The target is an acyl carrier protein from Actinomadura, possibly a single domain of it: MQEHTRQRPTSEALRAMVAEIMEIDVGEVTPEASFPTDLGMDSLQKTAVVVAMEQRFGVTLAPEQAAEARSVDDLLRLVGGEV

The starting binder is a nanobody, numbered sequentially along its chain: QVQLQESGGGLVQAGGSLRLSCAASGNIFNIIVMGWYRQAPGKERELVASITTRGGTLYADSVKGRFTISRDNAKNTVYLQMNSLKPEDTAVYYCAAFVLEGDGYYPGGFSLQWYWGQGTQVTVSS

The predicted pose of the binder on its target:
Amino acid sequence: MQEHTRQRPTSEALRAMVAEIMEIDVGEVTPEASFPTDLGMDSLQKTAVVVAMEQRFGVTLAPEQAAEARSVDDLLRLVGGEV
Amino acid sequence: QVQLQESGGGLVQAGGSLRLSCAASGNIFNIIVMGWYRQAPGKERELVASITTRGGTLYADSVKGRFTISRDNAKNTVYLQMNSLKPEDTAVYYCAAFVLEGDGYYPGGFSLQWYWGQGTQVTVSS
Repeated sequence: MQEHTRQRPTSEALRAMVAEIMEIDVGEVTPEASFPTDLGMDSLQKTAVVVAMEQRFGVTLAPEQAAEARSVDDLLRLVGGEV
Repeated sequence: QVQLQESGGGLVQAGGSLRLSCAASGNIFNIIVMGWYRQAPGKERELVASITTRGGTLYADSVKGRFTISRDNAKNTVYLQMNSLKPEDTAVYYCAAFVLEGDGYYPGGFSLQWYWGQGTQVTVSS
């Protein structure tokens, strides 16, 4: 099991990271779940998610890309290079 | 392993100002964001302001233009300057820090941990 890596994250790894930060069950963090509306994520929690993602996966997200990401699927797209 | 110590709360008249401080100690190099939440009686806790180690700030809409969060890296202290206070700002204010910790004690992973202060009461009289 990979705990930290510079490799591209999987949906499962991002879901687990978000669940850990939000202190909720990973089952609630579906790939499509909206951070603000489905998970109740506030701006500080989202900042924590973005910074943790950058640190764990060795990426740097542009602020506007980070602001536009509203789900695990969105985050995965940003680091996977998908448009 | 992070301790947060809050100070600066109190009673103030509407229109007045207060400055809250949150001093961090312990393994502070792994703190990646700090911020202030508040909770009024009978209400849910809400985010007030946050600041990252790189200085990025965010504010709740209800406090924009009145509150300023800042950081003194030499003192490992985050401040919340609260101006033009209103009775609806009355709440217990909590400092929070988010820590990303990776060490040999937990082989194979980073630890993600929230730390909280004990809270400081701010009361704004009309």

All structures and binding effects described here are computational predictions, not measurements.

The first variant changes binder glycine 108 to threonine and phenylalanine 110 to leucine, both in CDR3. The glycine has no stable partner, while the phenylalanine rests against target Arg56. The predicted effect is neutral, so the starting design remains the template. Leu110 still meets Arg56, suggesting that this contact needs no aromatic ring, and Thr108 stays free.

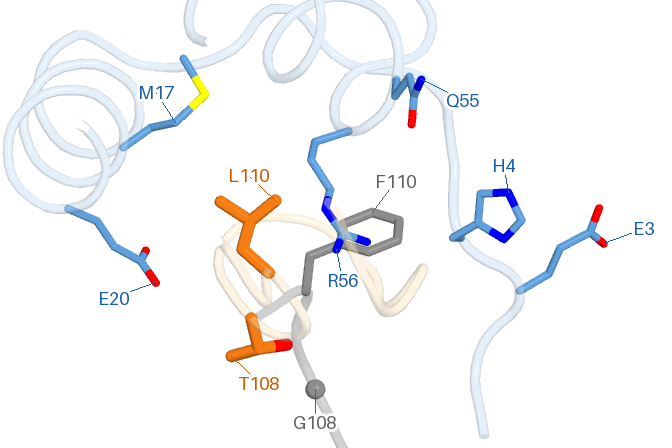
Phenylalanine 110 to leucine and glycine 108 to threonine, with old side chains gray, new ones orange and target residues, including Gln55 and Arg56, blue. Here and below, any dashes link polar atoms that lie close in one sampled model; a bond that most other predictions lack is treated as absent in the text.

Mutation of threonine 52 to leucine, at a CDR2 position that grazes target Thr47, is paired with glycine 108 to glutamate. The modelled interface is no better or worse. Leu52 lies against Thr47 and Glu108 finds no partner, while binder Val33 loses target Ala48, perhaps offsetting the added contact.

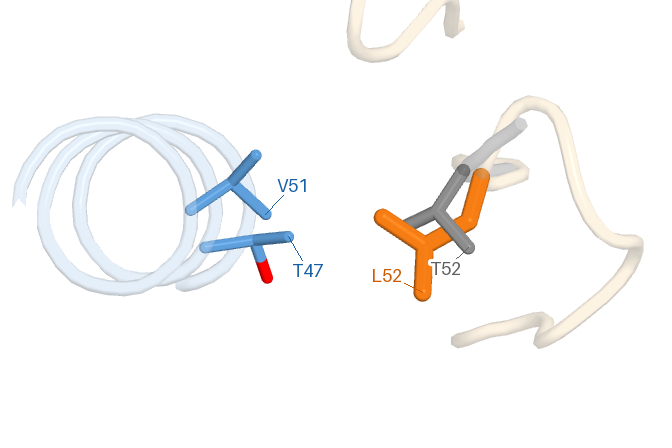
Threonine 52 to leucine, with target Thr47 and Val51.

Two CDR2 mutations follow, threonine 52 to serine and glycine 55 to glutamate. The threonine brushes target Thr47, and the glycine makes no lasting contact. The modelled interface improves greatly, and this variant becomes the template. Glu55 now lies against Thr47. Neighboring Arg54 gains contact with target Val50 and a hydrogen bond to the backbone of target Leu61. Binder Phe110 reaches target Gln55, although Leu112 loses its backbone hydrogen bond to target Glu20. Replacing a flexible glycine may settle the loop and position the arginine.

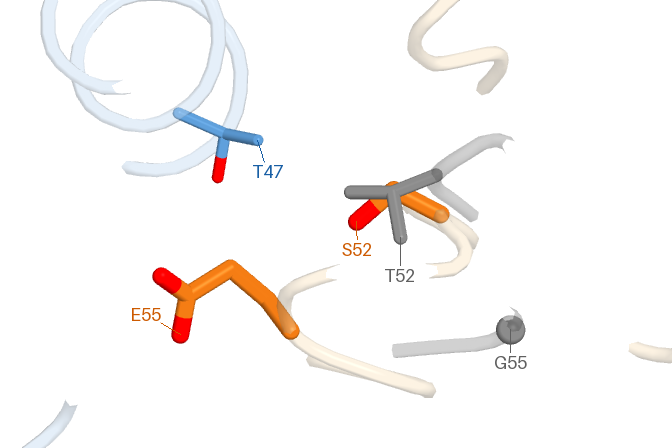
Threonine 52 to serine and glycine 55 to glutamate, with target Thr47.

On this template, methionine 34 to valine in CDR1 accompanies leucine 112 to valine in CDR3. The methionine skims target Leu44, and the leucine covers target Glu20 and Ile21. Little changes in the modelled interface. Both valines keep those contacts, while binder Leu100 gains target Val51 and Val33 loses target Thr47, apparently an even trade.

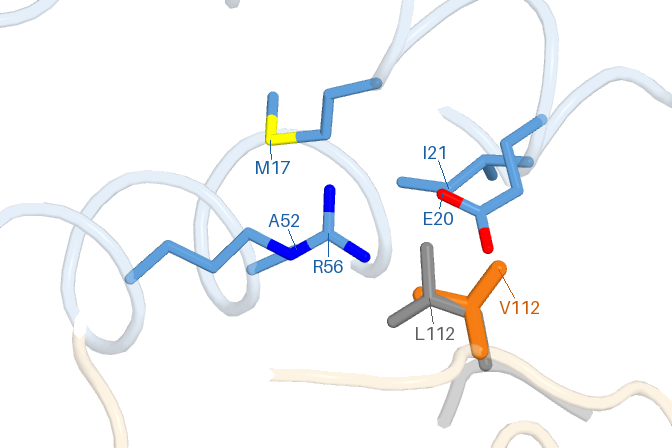
Leucine 112 to valine, with target Glu20 and Ile21.

The next variant changes arginine 54 to leucine and, in CDR3, tyrosine 105 to methionine. On the target, the arginine lies along Val50 and Val51, forms a salt bridge with Glu54 and hydrogen-bonds to the Leu61 backbone, while the tyrosine touches His4. The predicted effect is negative. Leu54 retains only Val51, Met105 is unengaged, and binder Trp114 loses target Glu23. The likely cause is that leucine supplies neither a charge nor a side-chain hydrogen bond.

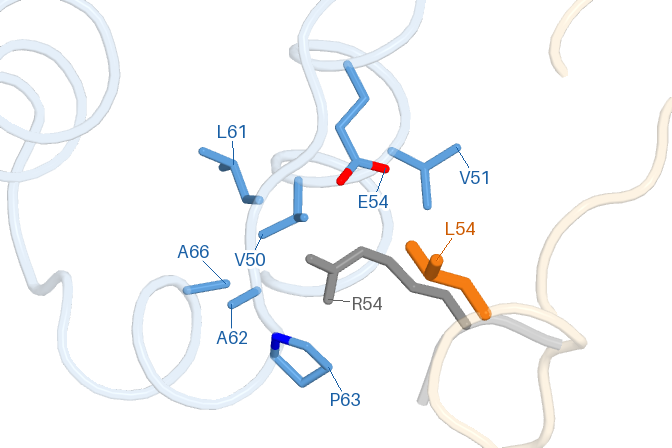
Arginine 54 to leucine, with target Val50, Val51, Glu54 and Leu61.

In CDR3, leucine 100 to methionine is combined with leucine 112 to tyrosine. The first leucine contacts target Ala52 and Gln55, the second target Glu20 and Ile21. The predicted effect is positive, and both mutations enter the template. Those contacts persist, with Met100 adding target Arg56 and Tyr112 adding target Met17 and Ala52, though binder Trp114 loses target Glu23. The longer side chains probably cover this helical surface more fully, but their contributions cannot be separated.

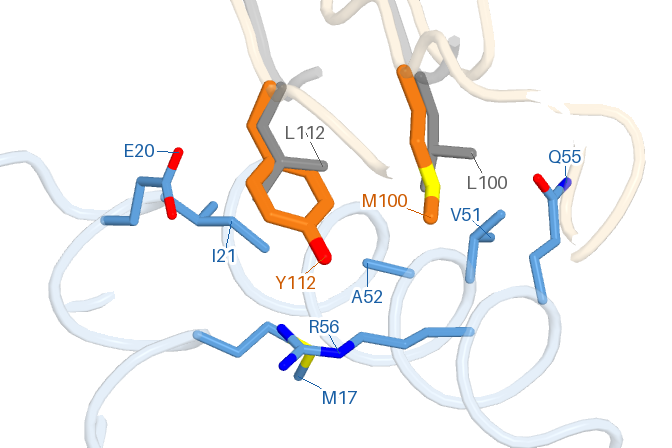
Leucine 100 to methionine and leucine 112 to tyrosine, with target Met17, Ile21, Ala52 and Arg56.

Also in CDR3, glutamate 101 to valine and tyrosine 105 to glycine replace one residue without a stable partner and another that now only brushes target Met1. The modelled interface deteriorates sharply. Neither new residue engages the target, yet binder Met100 loses target Ala52, and Tyr112 loses target Glu20 and Ile21. The damage seems indirect, perhaps through altered loop shape or flexibility.

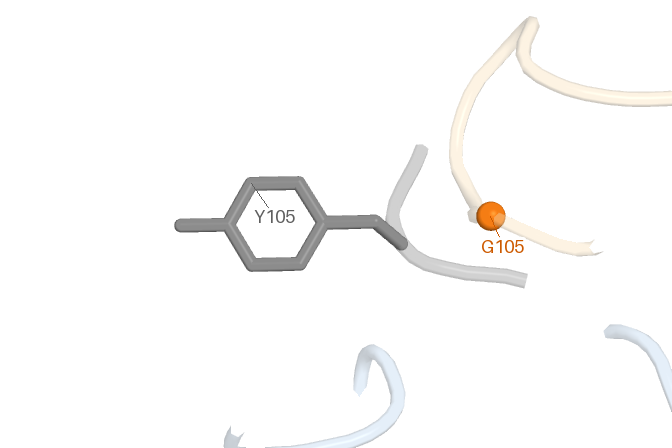
Tyrosine 105 to glycine, with the old binder superimposed on the new pose and no target residue near enough to draw.

Another variant changes isoleucine 32 to leucine, where CDR1 meets target Val51, and the peripheral tyrosine 105 to tryptophan. Its predicted effect is negligible. Leu32 adds target Gln55, binder Phe98 adds target Ala52, and Trp105 has no partner. The contacts do not explain why the extra packing brings no benefit.

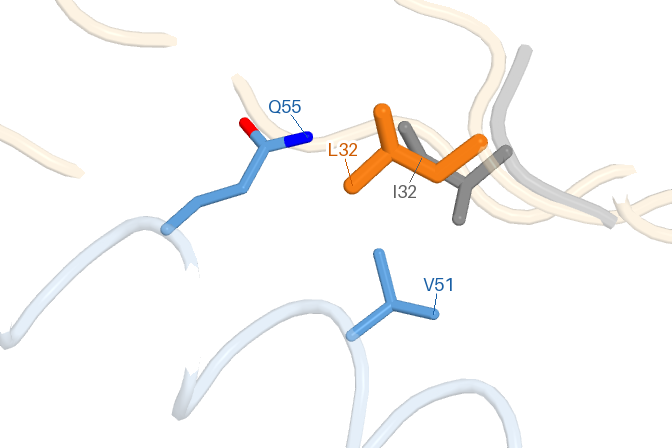
Isoleucine 32 to leucine, with target Val51 and Gln55.

Serine 52 to phenylalanine comes with phenylalanine 110 to alanine. The serine grazes target Thr47, and the original phenylalanine leans on target Arg56. Here the modelled interface deteriorates. Phe52 settles against Thr47, but Ala110 falls short of Arg56. Since leucine was tolerated at 52, the lost contact is the likelier cause, although the bulkier ring may contribute.

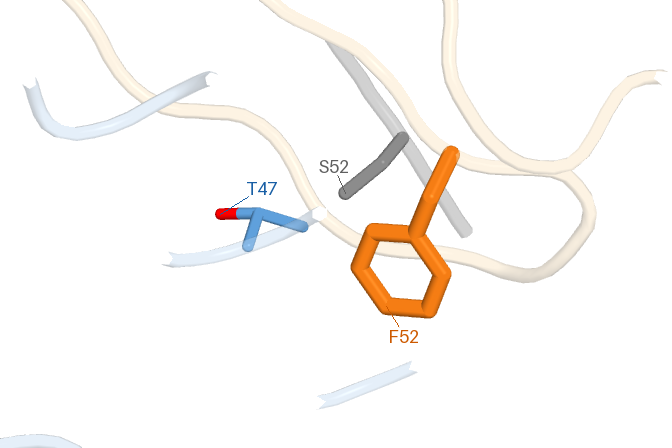
Serine 52 to phenylalanine, with target Thr47.

Serine 50 to asparagine in CDR2 and phenylalanine 110 to asparagine alter the partners of target Leu44 and Arg56, respectively. Together they have a negative predicted effect. Asn50 keeps Leu44 and hydrogen-bonds to target Ser43, and binder Trp114 regains target Glu23. Asn110, however, leaves Arg56 and merely skims target Glu20, a loss that appears to outweigh the gains.

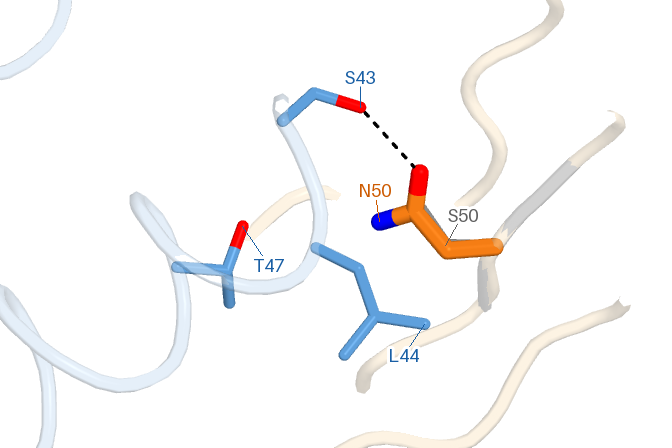
Serine 50 to asparagine, with target Ser43, Leu44 and Thr47.

The following pair is tyrosine 105 to asparagine, near target Met1, and phenylalanine 110 to tyrosine, against target Arg56. The modelled interface holds steady. Tyr110 preserves the Arg56 contact and Asn105 makes none, suggesting that a ring at 105 is dispensable.

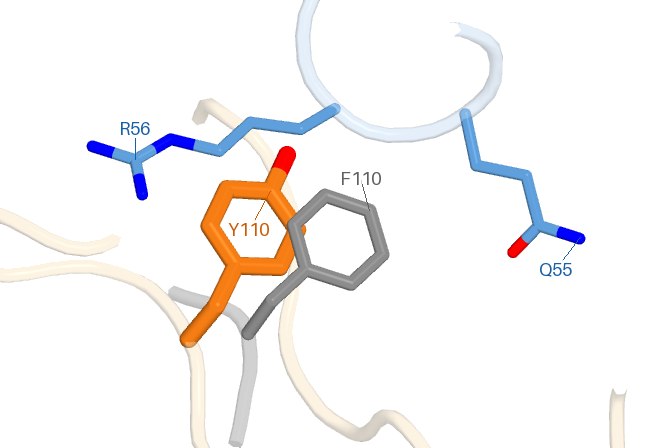
Phenylalanine 110 to tyrosine, with target Gln55 and Arg56.

Phenylalanine 98 to leucine and tryptophan 114 to phenylalanine change two CDR3 aromatics. Phe98 contacts target Ile21 and Ala48, while Trp114 covers target Leu44, Gln45 and Ala48 and hydrogen-bonds to the Ile21 backbone. The predicted effect is strongly negative. No reliable bound arrangement emerges, so new contacts cannot be assigned. Shrinking both residues plausibly hollows out the hydrophobic center, and phenylalanine lacks the indole NH donor.

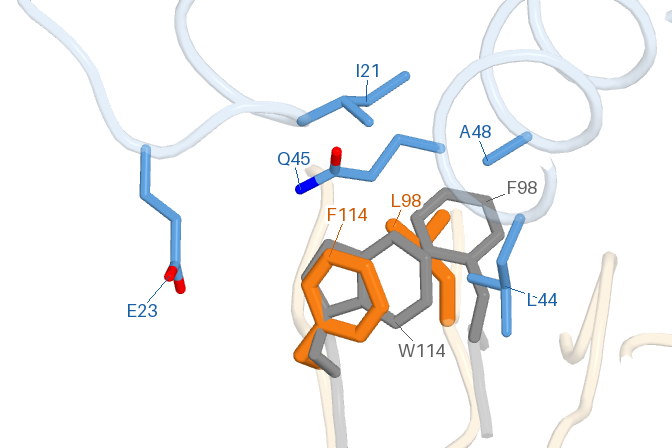
Phenylalanine 98 to leucine and tryptophan 114 to phenylalanine, with target Ile21, Leu44 and Ala48.

Isoleucine 32 to valine, against target Val51, is joined by serine 52 to threonine, at the edge of target Thr47. The predicted effect is neutral, and both contacts persist. Because restoring threonine has no evident cost, the earlier CDR2 gain probably came mainly from Glu55.

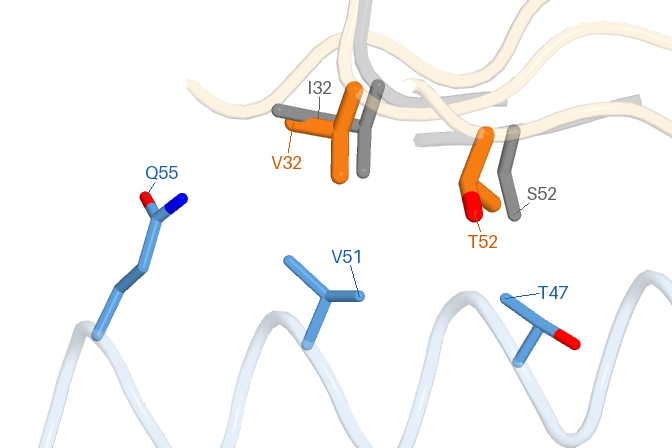
Isoleucine 32 to valine and serine 52 to threonine, with target Thr47 and Val51.

Next, valine 33 to isoleucine accompanies phenylalanine 110 to asparagine. The CDR1 valine sits on target Leu44, Thr47 and Ala48, and the phenylalanine on target Arg56. With this pair the modelled interface deteriorates. Ile33 keeps its partners, but Asn110 hardly reaches Arg56. Binder Met100 loses target Ala52, while Tyr112 gains a backbone hydrogen bond to target Glu20. A short side chain at 110 is again the likely liability.

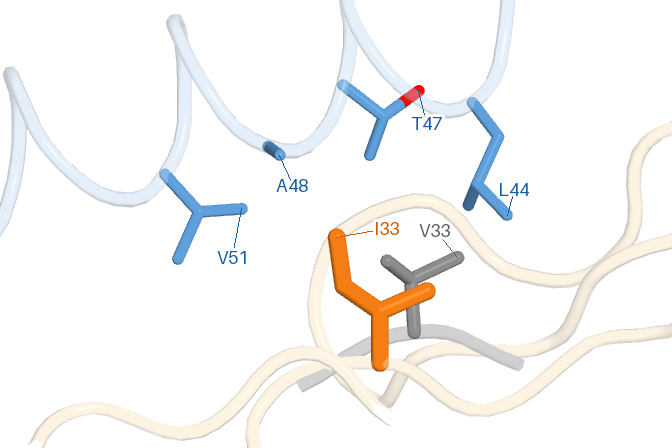
Valine 33 to isoleucine, with target Leu44, Thr47 and Ala48.

Proline 107 to glycine, at a CDR3 position without stable contacts, is paired with phenylalanine 110 to methionine, beside target Arg56. The modelled interface improves, making this variant the template. Met110 keeps Arg56 and Gly107 stays free, while binder Met100 gains target Val51 and Trp114 recovers target Glu23. A less constrained backbone, a more pliable side chain or both may help the loop seat itself.

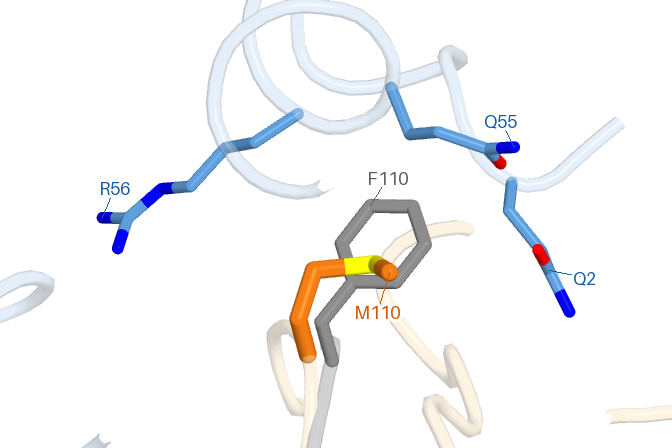
Phenylalanine 110 to methionine, with target Gln55 and Arg56.

A further variant changes tyrosine 105 to phenylalanine and tyrosine 112 to arginine. The former grazes target His4, and the latter spans target Met17, Glu20, Ile21 and Ala52. A large negative effect is predicted. Phe105 only brushes target Ala13 and Arg56, and Arg112 gives up the tyrosine's packing and lies close to Arg56. The binder shifts, and its Arg54 loses target Val50, Val51 and the Leu61 hydrogen bond. Charge repulsion and lost packing probably act together.

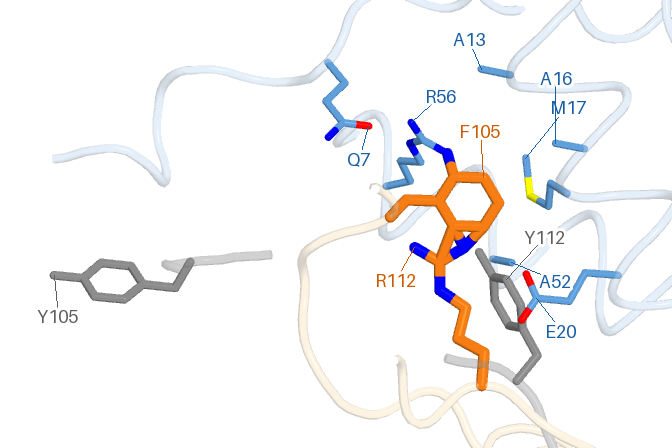
Tyrosine 105 to phenylalanine and tyrosine 112 to arginine, with target Ala13, Met17, Glu20 and Arg56.

Arginine 54 to glycine is combined with tryptophan 114 to phenylalanine. The arginine bonds to target Glu54 and Leu61, while the tryptophan bonds to target Ile21 and covers Glu23, Leu44, Gln45 and Ala48. The modelled interface deteriorates severely. Gly54 has no partner and Phe114 keeps only Leu44. Binder Glu55 loses target Thr47, although Leu58 gains target Ser43. Two anchors appear to be lost at once.

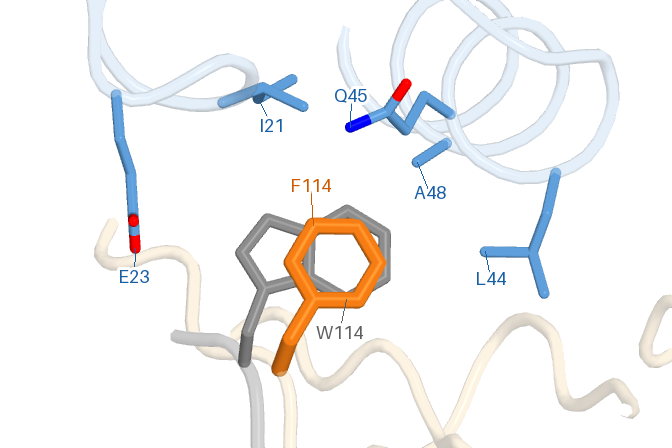
Tryptophan 114 to phenylalanine, with target Ile21, Glu23, Leu44, Gln45 and Ala48.

The best design carries Ser52, Glu55, Met100, Gly107, Met110 and Tyr112, and its confidently modelled interface is greatly improved over the start: QVQLQESGGGLVQAGGSLRLSCAASGNIFNIIVMGWYRQAPGKERELVASISTREGTLYADSVKGRFTISRDNAKNTVYLQMNSLKPEDTAVYYCAAFVMEGDGYYGGGMSYQWYWGQGTQVTVSS

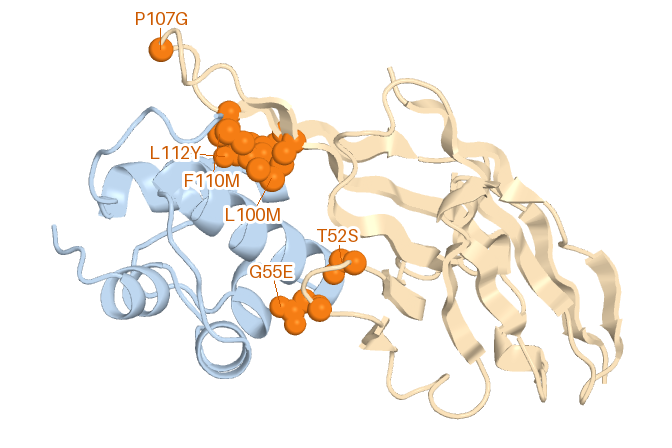
The final complex, with the target pale blue, the binder pale orange and side chains that differ from the start as orange spheres.

Against this target, the predictions favor large aromatics, binder Phe98 and Trp114, over the hydrophobic patch formed by target Ile21, Leu44 and Ala48. Alongside them, framework Tyr37 and Leu47, never varied, cover target Asp42 and Leu44, and aliphatic residues at binder positions 32 and 33 meet target Val51 and Leu44. In CDR2, the preference is for Arg54, reaching target Glu54 and the Leu61 backbone, with Glu55 against target Thr47.

Toward target Met17, Ala52 and Arg56, the predictions favor sizeable uncharged side chains: methionine at 100, tyrosine at 112 and, at 110, methionine or another residue long enough to lie along the arginine. Changes to avoid, though each was seen only with a second mutation, are a positive charge at 112, a short residue at 110, removal of Arg54 and shrinkage of the central aromatics. Even CDR3 positions with little target contact deserve care, since valine at 101 together with glycine at 105 is strongly disfavored.